# Designing a minibinder for MsrA

The target is peptide methionine sulfoxide reductase MsrA, from Pseudomonadota.

Target sequence: MSDTQQATFGAGCFWGAEAYFREIEGVIDTRVGHATGTDGSTRPGRIEVVQVEFDPSVVSYAKLIDLFWLGHDPLSFDRQGEESGEGVRSAIFFHTTEQEEAAKSLRAAFNSTSPSPATTQIIQYEGLELADDKHQRYVEKNGHQACSVPSPASSTAS

Starting binder sequence: SREELRQIRRRIIRNIPRFPDEDASRIARLFVKIMQKGEPSEEDLEWLRRELEKLMEELRREAR

Predicted starting complex, target first:
């Protein structure tokens, strides 16, 4: 069995982010939900993420970060397409010190060639609250990219 | 055009796992730099296409 690793990215609505990463050679599986973690002395709110299981012998973590830049707008702090708010922030949640170092190095390289620095937060991963199963692989199951999972909250009934 | 930019992006994404890490980083940064201009010129699009084709040719030669 090959070794696999986990990578966790906030790249807008997690339905679209999942569909994007699932197309990448070397990605074995994905999960979507809301991640939490710390960024130095601050605690960002819950962020919609895709968590990616990947085979590093096929696609490296560094390449996943390059693909992350290509897959969303890293210059927008809390807006991705027509979505906005803290829950759709551009973020990399690192699982290891090696991932932290790679993410920071590649963000610095990205910023050296960009007229504006990326707003992407680099956050120590602490946990994932999985979305319900019906939201896993949503685009694959339903054939379209819808942002935000509709909430069945009582105030939106009817 | 924006559609041409989207098509180039898809080609980059599809092939980036096969590029050497340095080349993957370079083409990704070039794409984002051009995308951030808002209205990419035809010169920008041709530059991006040319860089991508260089990498694709290298892959074809090495896939022998």
């Amino acid at each position: 069995m090959s070794d696999t690793q986990q990578a966790t990215f906030g790249a807008g609505c997690f339905w679209g982010a999942e569909a994007y990463f699932r197309e990448i050679e070397g990605v074995i599986d994905t999960r979507v939900g809301h991640a939490t973690g710390t960024d130095g002395s601050t605690r960002p709110g819950r962020i919609e993420v895709v968590q990616v299981e990947f085979d590093p012998s096929v696609v490296s973590y560094a390449k996943l970060i390059d693909l992350f830049w290509l897959g969303h707008d890293p210059l927008s702090f809390d807006r991705q397409g027509e979505e906005s708010g803290e829950g759709v922030r551009s973020a990399i949640f690192f699982h290891t010190t090696e991932q932290e170092e790679a993410a920071k190095s590649l963000r610095a390289a990205f910023n050296s060639t960009s007229p504006s620095p990326a707003t992407t937060q680099i956050i120590q991963y602490e946990g994932l609250e999985l979305a319900d199963d019906k939201h896993q692989r949503y685009v694959e199951k339903n054939g379209h990219q819808a942002c935000s999972v509709p909430s069945p909250a009582s105030s939106t009934a009817s | 055009s924006r559609e041409e930019l989207r098509q180039i992006r898809r080609r980059i994404i599809r092939n980036i796992p096969r590029f050497p890490d340095e080349d993957a980083s370079r083409i990704a940064r070039l794409f984002v730099k051009i995308m951030q201009k808002g209205e990419p010129s035809e010169e920008d699009l041709e530059w991006l296409r040319r860089e991508l084709e260089k990498l694709m040719e290298e892959l074809r030669r090495e896939a022998r």

Every structure here is a computed model, and every binding outcome is a prediction from such models rather than a measurement.

## The binder's helices and loops

Q: The binder's Gln36 rests against target Leu75 and hydrogen-bonds to target Ser114. With leucine in place of Gln36, would predicted binding get stronger?

A: No, it would weaken sharply, and the model finds no reliable way to seat the binder. Leucine's side chain cannot hydrogen-bond, which may be the cost. The starting design remains the template, the best design so far and the basis for the next step.

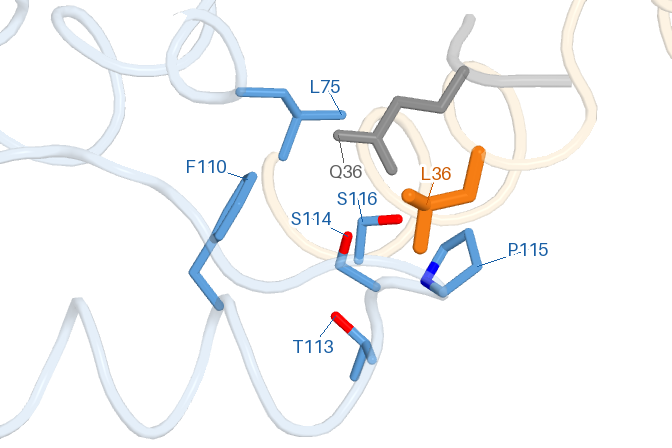
Leucine (orange) in place of Gln36 (gray), overlaid on the template's pose, with target residues including Leu75 and Ser114 in blue. These views use one predicted model apiece and draw its polar contacts as dashes; a bond that most other predictions lack is treated as absent in the text.

Q: The binder's Ile16 touches target Leu67, and its Phe31 touches target Leu70. Is predicted binding tighter or looser with glutamate in place of Ile16 and tryptophan in place of Phe31?

A: Far looser, with no dependable bound arrangement. A charge against a leucine could be responsible, as could an oversized ring.

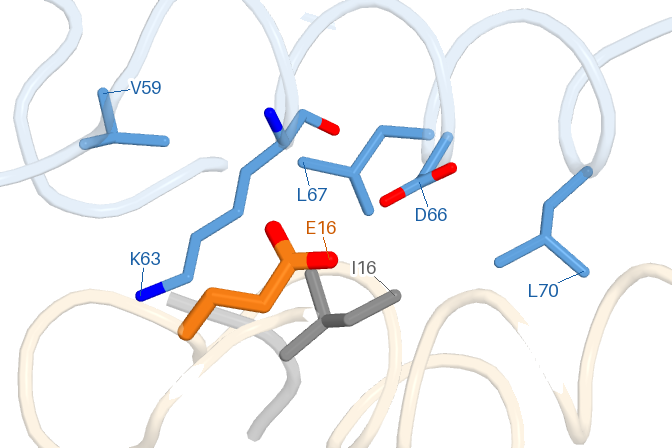
Glutamate in place of Ile16, overlaid on the template's pose near target Lys63 and Leu67.

Q: The binder's Ile12 grazes target Leu70, while the backbone of its Ser25 hydrogen-bonds to target Asp66. With tyrosine in place of Ile12 and arginine in place of Ser25, is the variant predicted to bind less well than the template?

A: Yes, less well. Arg25 forms a salt bridge with target Asp66, but Tyr12 finds no steady partner, and the binder's Ile13 and Ala28 lose target Leu67 and Leu70, respectively. Lost hydrophobic packing may outweigh the new charge pairing.

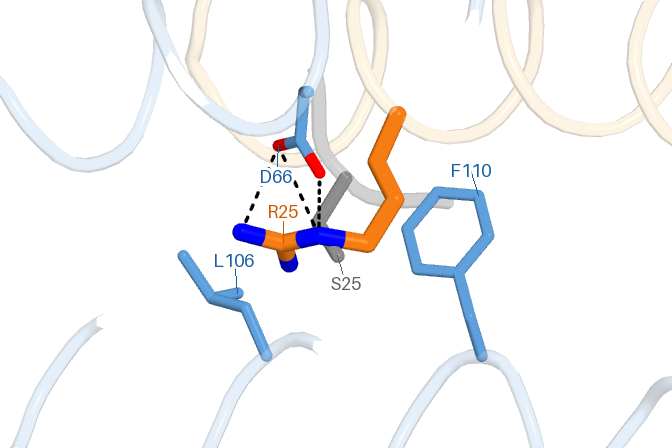
Arginine in place of Ser25, with target Asp66, Leu106 and Phe110.

Q: In the binder's second helix, Val32 sits against target Trp69 and Phe110, while the binder's terminal Arg64 makes no lasting contact. Would isoleucine in place of Val32 and glutamine in place of Arg64 tighten or loosen the modeled grip?

A: Tighten it, and both edits enter the template. Ile32 keeps both aromatic partners and also reaches target Leu70, while Gln64 stays unengaged. Fuller hydrophobic packing is a plausible reason, though neither edit is tested alone.

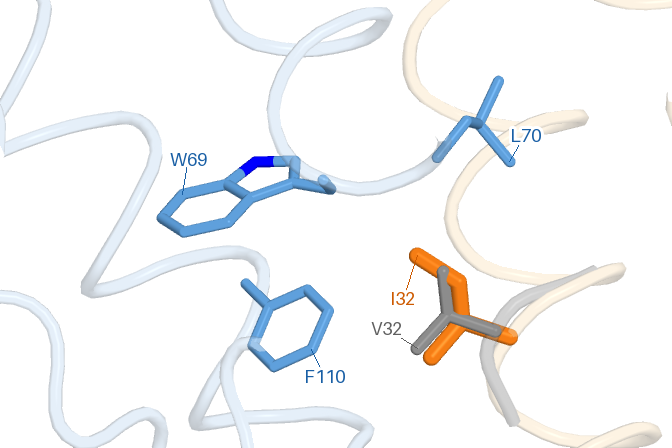
Isoleucine in place of Val32, with target Trp69, Leu70 and Phe110.

## Around target Lys63 and Leu70

Q: Phe19, in the loop between the binder's helices, hydrogen-bonds through its backbone to target Lys63, and binder Phe31 leans on target Leu70. With lysine in place of Phe19 and isoleucine in place of Phe31, would predicted binding get stronger?

A: No, it would weaken greatly, leaving the binder's placement uncertain. Lysine offers the same backbone groups, so repulsion from target Lys63 or the loss of either ring's packing seems a likelier cause.

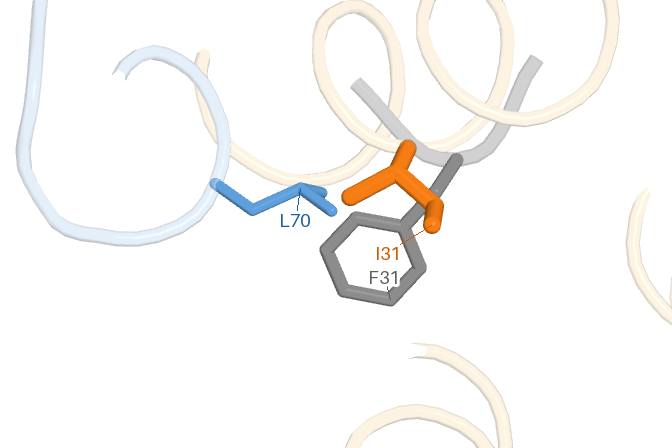
Isoleucine in place of Phe31, overlaid on the template's pose beside target Leu70.

Q: The binder's Arg18 forms a salt bridge with target Glu25. Is computed binding tighter or looser with lysine in place of Arg18?

A: Neither, really, so the template stands. Lys18 only brushes target Glu25 and Lys63, which suggests that the bridge contributes little.

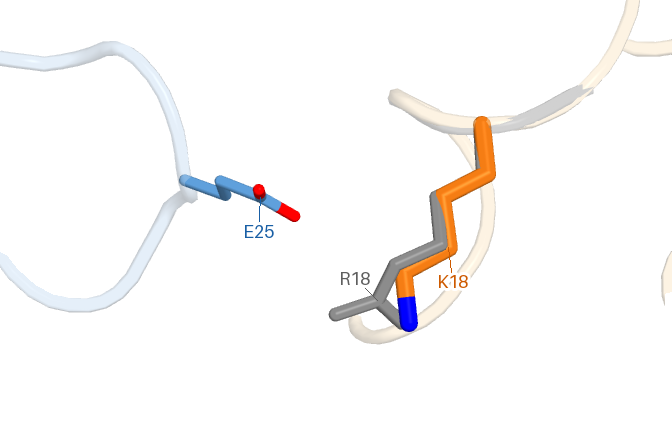
Lysine in place of Arg18, beside target Glu25.

Q: The binder's Arg9 hydrogen-bonds to the backbone of target Leu70, and its Arg29 skims target Ala109, Phe110 and Thr113. With leucine in place of Arg9 and glutamine in place of Arg29, is the variant expected to bind less well?

A: Yes, much less well. Leu9 touches target Leu70 without the hydrogen bond, while Gln29 gains one to target Thr113. The lost bond may matter, as may the removal of two positive charges.

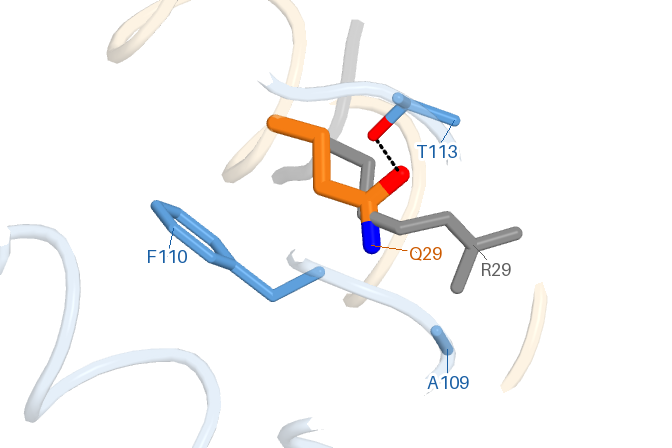
Glutamine in place of Arg29, with target Ala109, Phe110 and Thr113.

Q: The binder's Phe31 lies against target Leu70. Would asparagine in place of Phe31 tighten or loosen the predicted grip?

A: Loosen it severely, with no convincing complex emerging. A small polar side chain probably cannot stand in for the ring, whether in covering the leucine or in supporting the binder's fold.

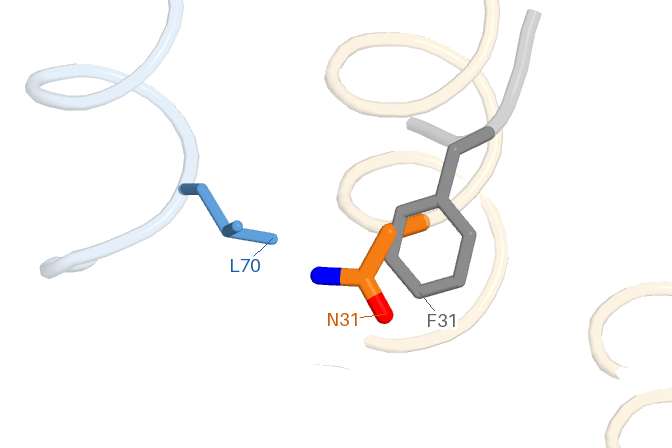
Asparagine in place of Phe31, beside target Leu70.

## The far end of the first helix

Q: The binder's Pro17 touches target Val59, and the backbones of its Pro17 and Phe19 both hydrogen-bond to target Lys63. With glutamate in place of Pro17 and aspartate in place of Phe19, would modeled binding get stronger?

A: No, it would be far weaker, and the model cannot place the binder with confidence. Acids near a lysine look attractive, but they may disturb the turn or suit the neighboring hydrophobic surface poorly.

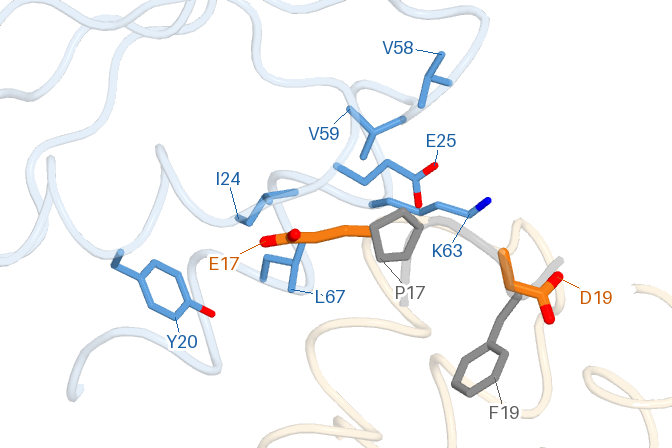
Glutamate in place of Pro17 and aspartate in place of Phe19, overlaid on the template's pose near target Glu25, Val59 and Lys63.

Q: Binder Pro17 meets target Val59 and Lys63, while binder Gln36 meets target Leu75 and Ser114. Is predicted binding tighter or looser with leucine in place of both Pro17 and Gln36?

A: Neither, really, and the template is unchanged. Leu17 adds packing against target Glu25 and Lys63, while Leu36 keeps target Leu75 but lacks the bond to Ser114. A gain and a loss may be canceling.

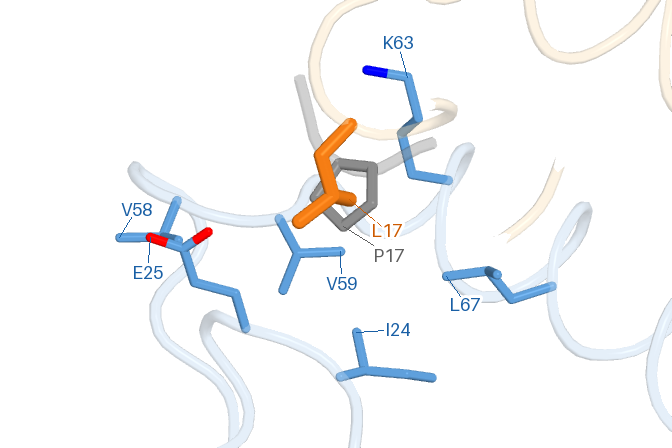
Leucine in place of Pro17, with target Glu25, Val59 and Lys63.

Q: The binder's Ile13 nestles among target Tyr20, Leu67 and Leu70, and its Arg29 lightly touches target Ala109, Phe110 and Thr113. With phenylalanine in place of Ile13 and glutamine in place of Arg29, is the variant predicted to bind less well?

A: Yes, by a wide margin. Phe13 picks up target Glu23 and Ile24 but loses Leu70, while Gln29 contacts target Phe110 and hydrogen-bonds to Thr113. The ring may fit poorly or the arginine's charge may be missed; the contacts do not settle it.

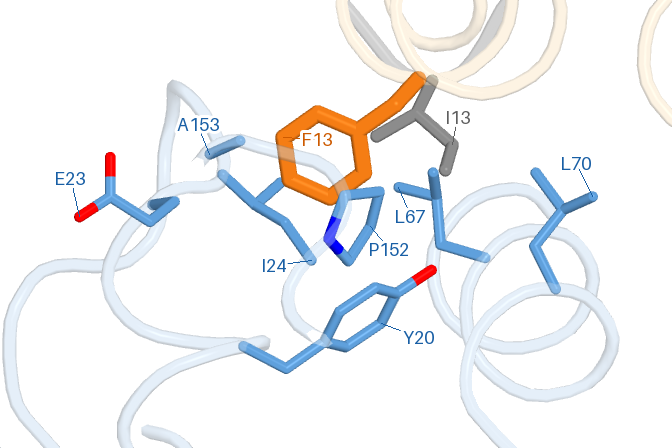
Phenylalanine in place of Ile13, with target Tyr20, Glu23, Ile24, Leu67 and Leu70.

Q: Binder Pro17 still rests on target Val59, with its backbone bonded to target Lys63. Would leucine in place of Pro17, by itself, tighten or loosen the computed grip?

A: Tighten it, and Leu17 joins the template. It keeps both contacts and adds target Glu25, although binder Arg18 loses its salt bridge and binder Ile32 loses target Leu70. Leucine may cover more surface or suit the helix better than proline. Compared with the double-leucine step, this result again suggests that leucine in place of Gln36 carries a cost.

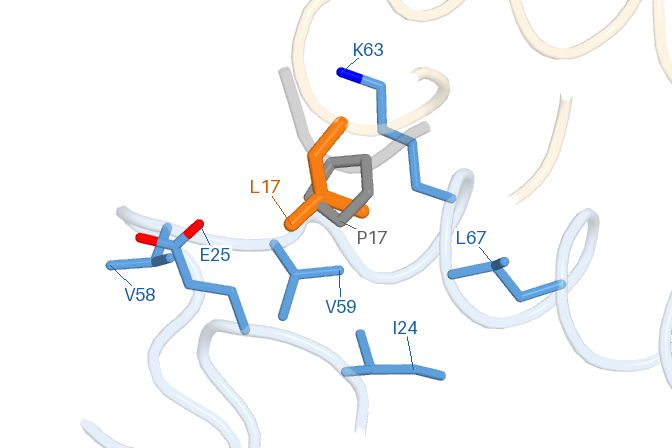
Leucine in place of Pro17, near target Ile24, Glu25, Val59 and Lys63.

## Both helices along target Leu67 to Pro74

Q: The binder's Ile16 touches target Leu67 and makes a backbone hydrogen bond to target Lys63, while its Lys33 rests on target Thr113. With valine in place of Ile16 and histidine in place of Lys33, would predicted binding get stronger?

A: No, it would drop steeply. Val16 keeps target Leu67 but loses the bond, while His33 bonds to the backbone of target Thr113 and touches Pro115. Those gains perhaps cannot offset a shorter side chain at binder position 16 or less positive charge at 33.

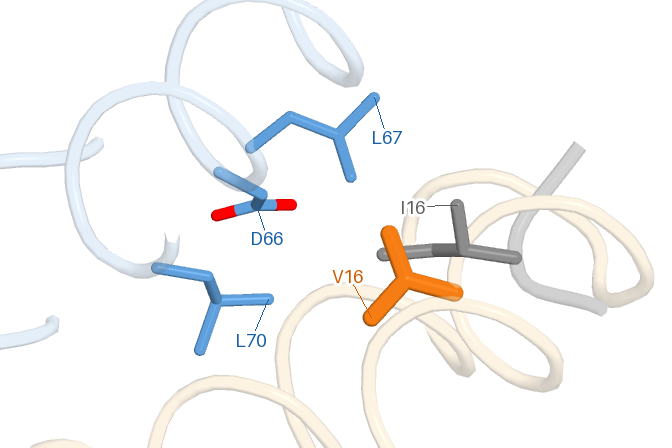
Valine in place of Ile16, with target Asp66, Leu67 and Leu70.

Q: The binder's Leu5 has no regular partner on the target, and its Met35 reaches from a loop to target Pro74. Is modeled binding tighter or looser with isoleucine in place of Leu5 and leucine in place of Met35?

A: Looser. Neither new residue holds a target contact. Methionine's longer reach may be needed, though an effect of Ile5 on the first helix is also possible.

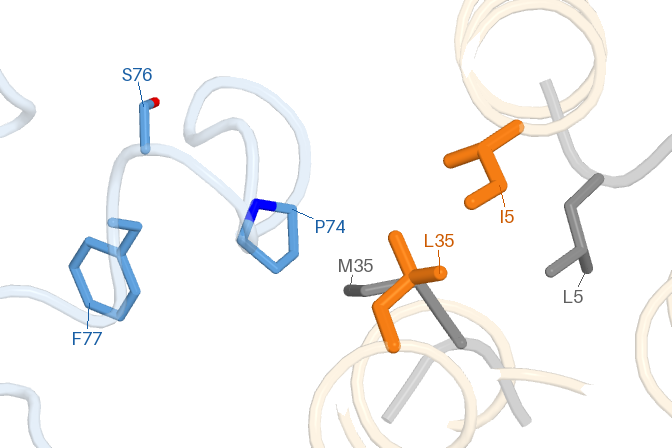
Leucine in place of Met35 and isoleucine in place of Leu5, with target Pro74, Ser76 and Phe77.

Q: Binder Arg9 now lies against target Leu70 as well as bonding to its backbone. With glutamate in place of Arg9, is the variant expected to bind less well than the template?

A: Yes, far less well, with no trustworthy bound structure. Glutamate cannot donate a hydrogen bond to a backbone carbonyl, and nearby target Asp73 may repel it.

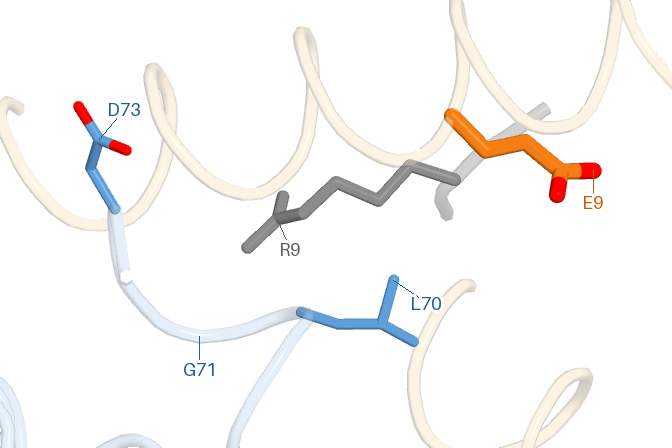
Glutamate in place of Arg9, with target Leu70, Gly71 and Asp73.

Q: Binder Glu3 makes no steady target contact, while binder Arg9 touches and hydrogen-bonds to target Leu70. Would arginine in place of Glu3 and lysine in place of Arg9 tighten or loosen the predicted grip?

A: Tighten it, and the template takes both edits. Lys9 preserves both interactions, and Arg3 remains unengaged. Binder Leu17 shifts from target Glu25 and Val59 to Leu67, and binder Ser25 gains a hydrogen bond to target Asp66. This adjusted fit or the added positive charge could explain the gain, but neither edit can be credited alone.

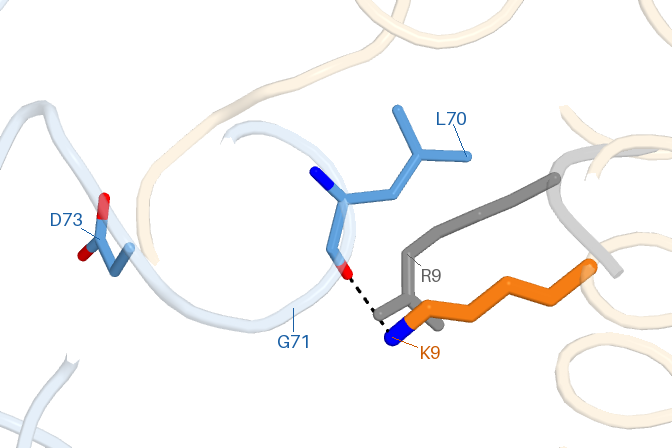
Lysine in place of Arg9, with target Leu70, Gly71 and Asp73.

## The start of the second helix

Q: The binder's Asp21 hydrogen-bonds to target Ser60 and touches Lys63, while its Arg29 rests on target Thr113. With glutamine in place of Asp21 and serine in place of Arg29, would computed binding get stronger?

A: No, it would weaken greatly. Gln21 touches target Ala62 and Lys63 and bonds to Asp66 instead of Ser60, while Ser29 bonds to target Thr113. Both new residues find partners, so the loss of either charge may be what matters.

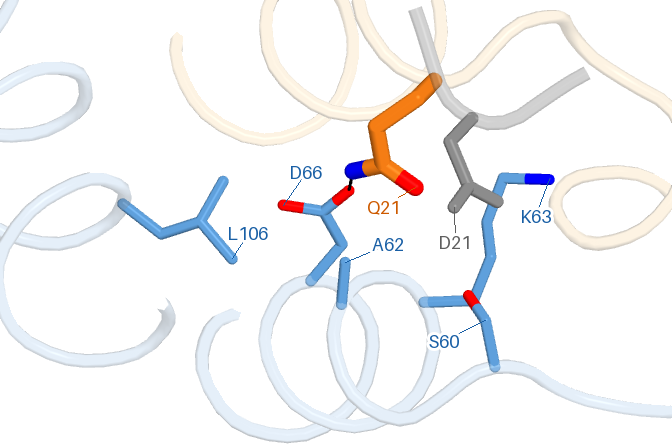
Glutamine in place of Asp21, with target Ser60, Ala62, Lys63 and Asp66.

Q: Binder Asp21 engages target Ser60 and Lys63, and binder Met35 now contacts target Pro74 and Phe110. Is predicted binding tighter or looser with glutamine in place of Asp21 and tryptophan in place of Met35?

A: Much looser. Gln21 bonds to both target Ser60 and Asp66, but Trp35 holds no contact. The extra bond apparently cannot make up for the missing acid beside target Lys63, the missing methionine packing, or both.

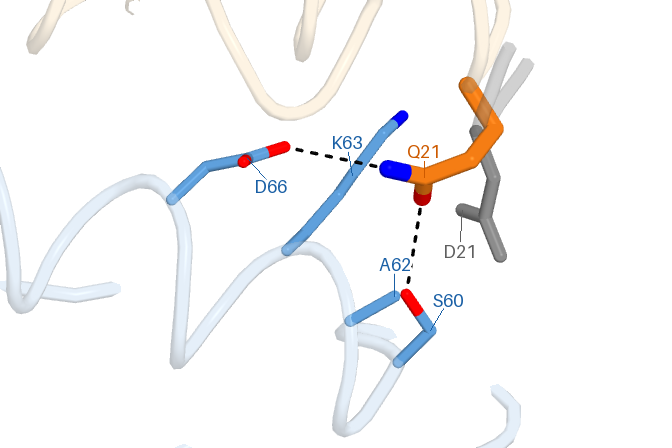
Glutamine in place of Asp21, near target Ser60, Lys63 and Asp66.

## The whole interface

The best design carries arginine in place of Glu3, lysine in place of Arg9, leucine in place of Pro17, isoleucine in place of Val32 and glutamine in place of Arg64. It is predicted to bind far better than the starting design, and its interface is modeled with confidence.

Final binder sequence: SRRELRQIKRRIIRNILRFPDEDASRIARLFIKIMQKGEPSEEDLEWLRRELEKLMEELRREAQ

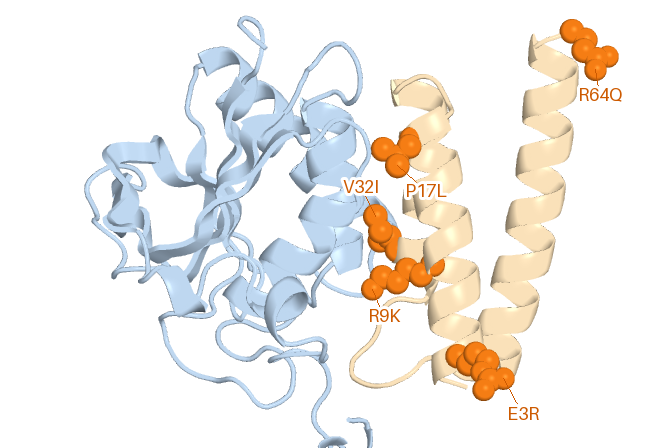
The final complex, with the target in pale blue, the binder in pale orange and side chains that differ from the start as orange spheres.

The predictions favor hydrophobic cover for target Tyr20, Leu67, Trp69, Leu70 and Phe110. The binder supplies it with aliphatic Ile13, Ile16 and Leu17 on one helix, and Phe31 and Ile32 on the other, while flexible Met35 reaches target Pro74. Leu17 and Phe31 have the clearest support, since both positions are tested alone.

Around that patch, the models favor a positive hydrogen-bond donor at binder position 9 for the backbone of target Leu70, and a turn that presents its backbone to target Lys63. They also favor keeping binder Asp21 near target Ser60 and Lys63, a small polar Ser25 at target Asp66, and positive Arg29 and Lys33 at target Thr113, though that evidence comes from paired edits.

On the binder, the predictions argue against an acid at position 9, a small polar residue at 31 and leucine at 36, even though Gln36 has no steady contact in the final model. They also discourage giving up hydrophobic packing for an extra hydrogen bond or salt bridge.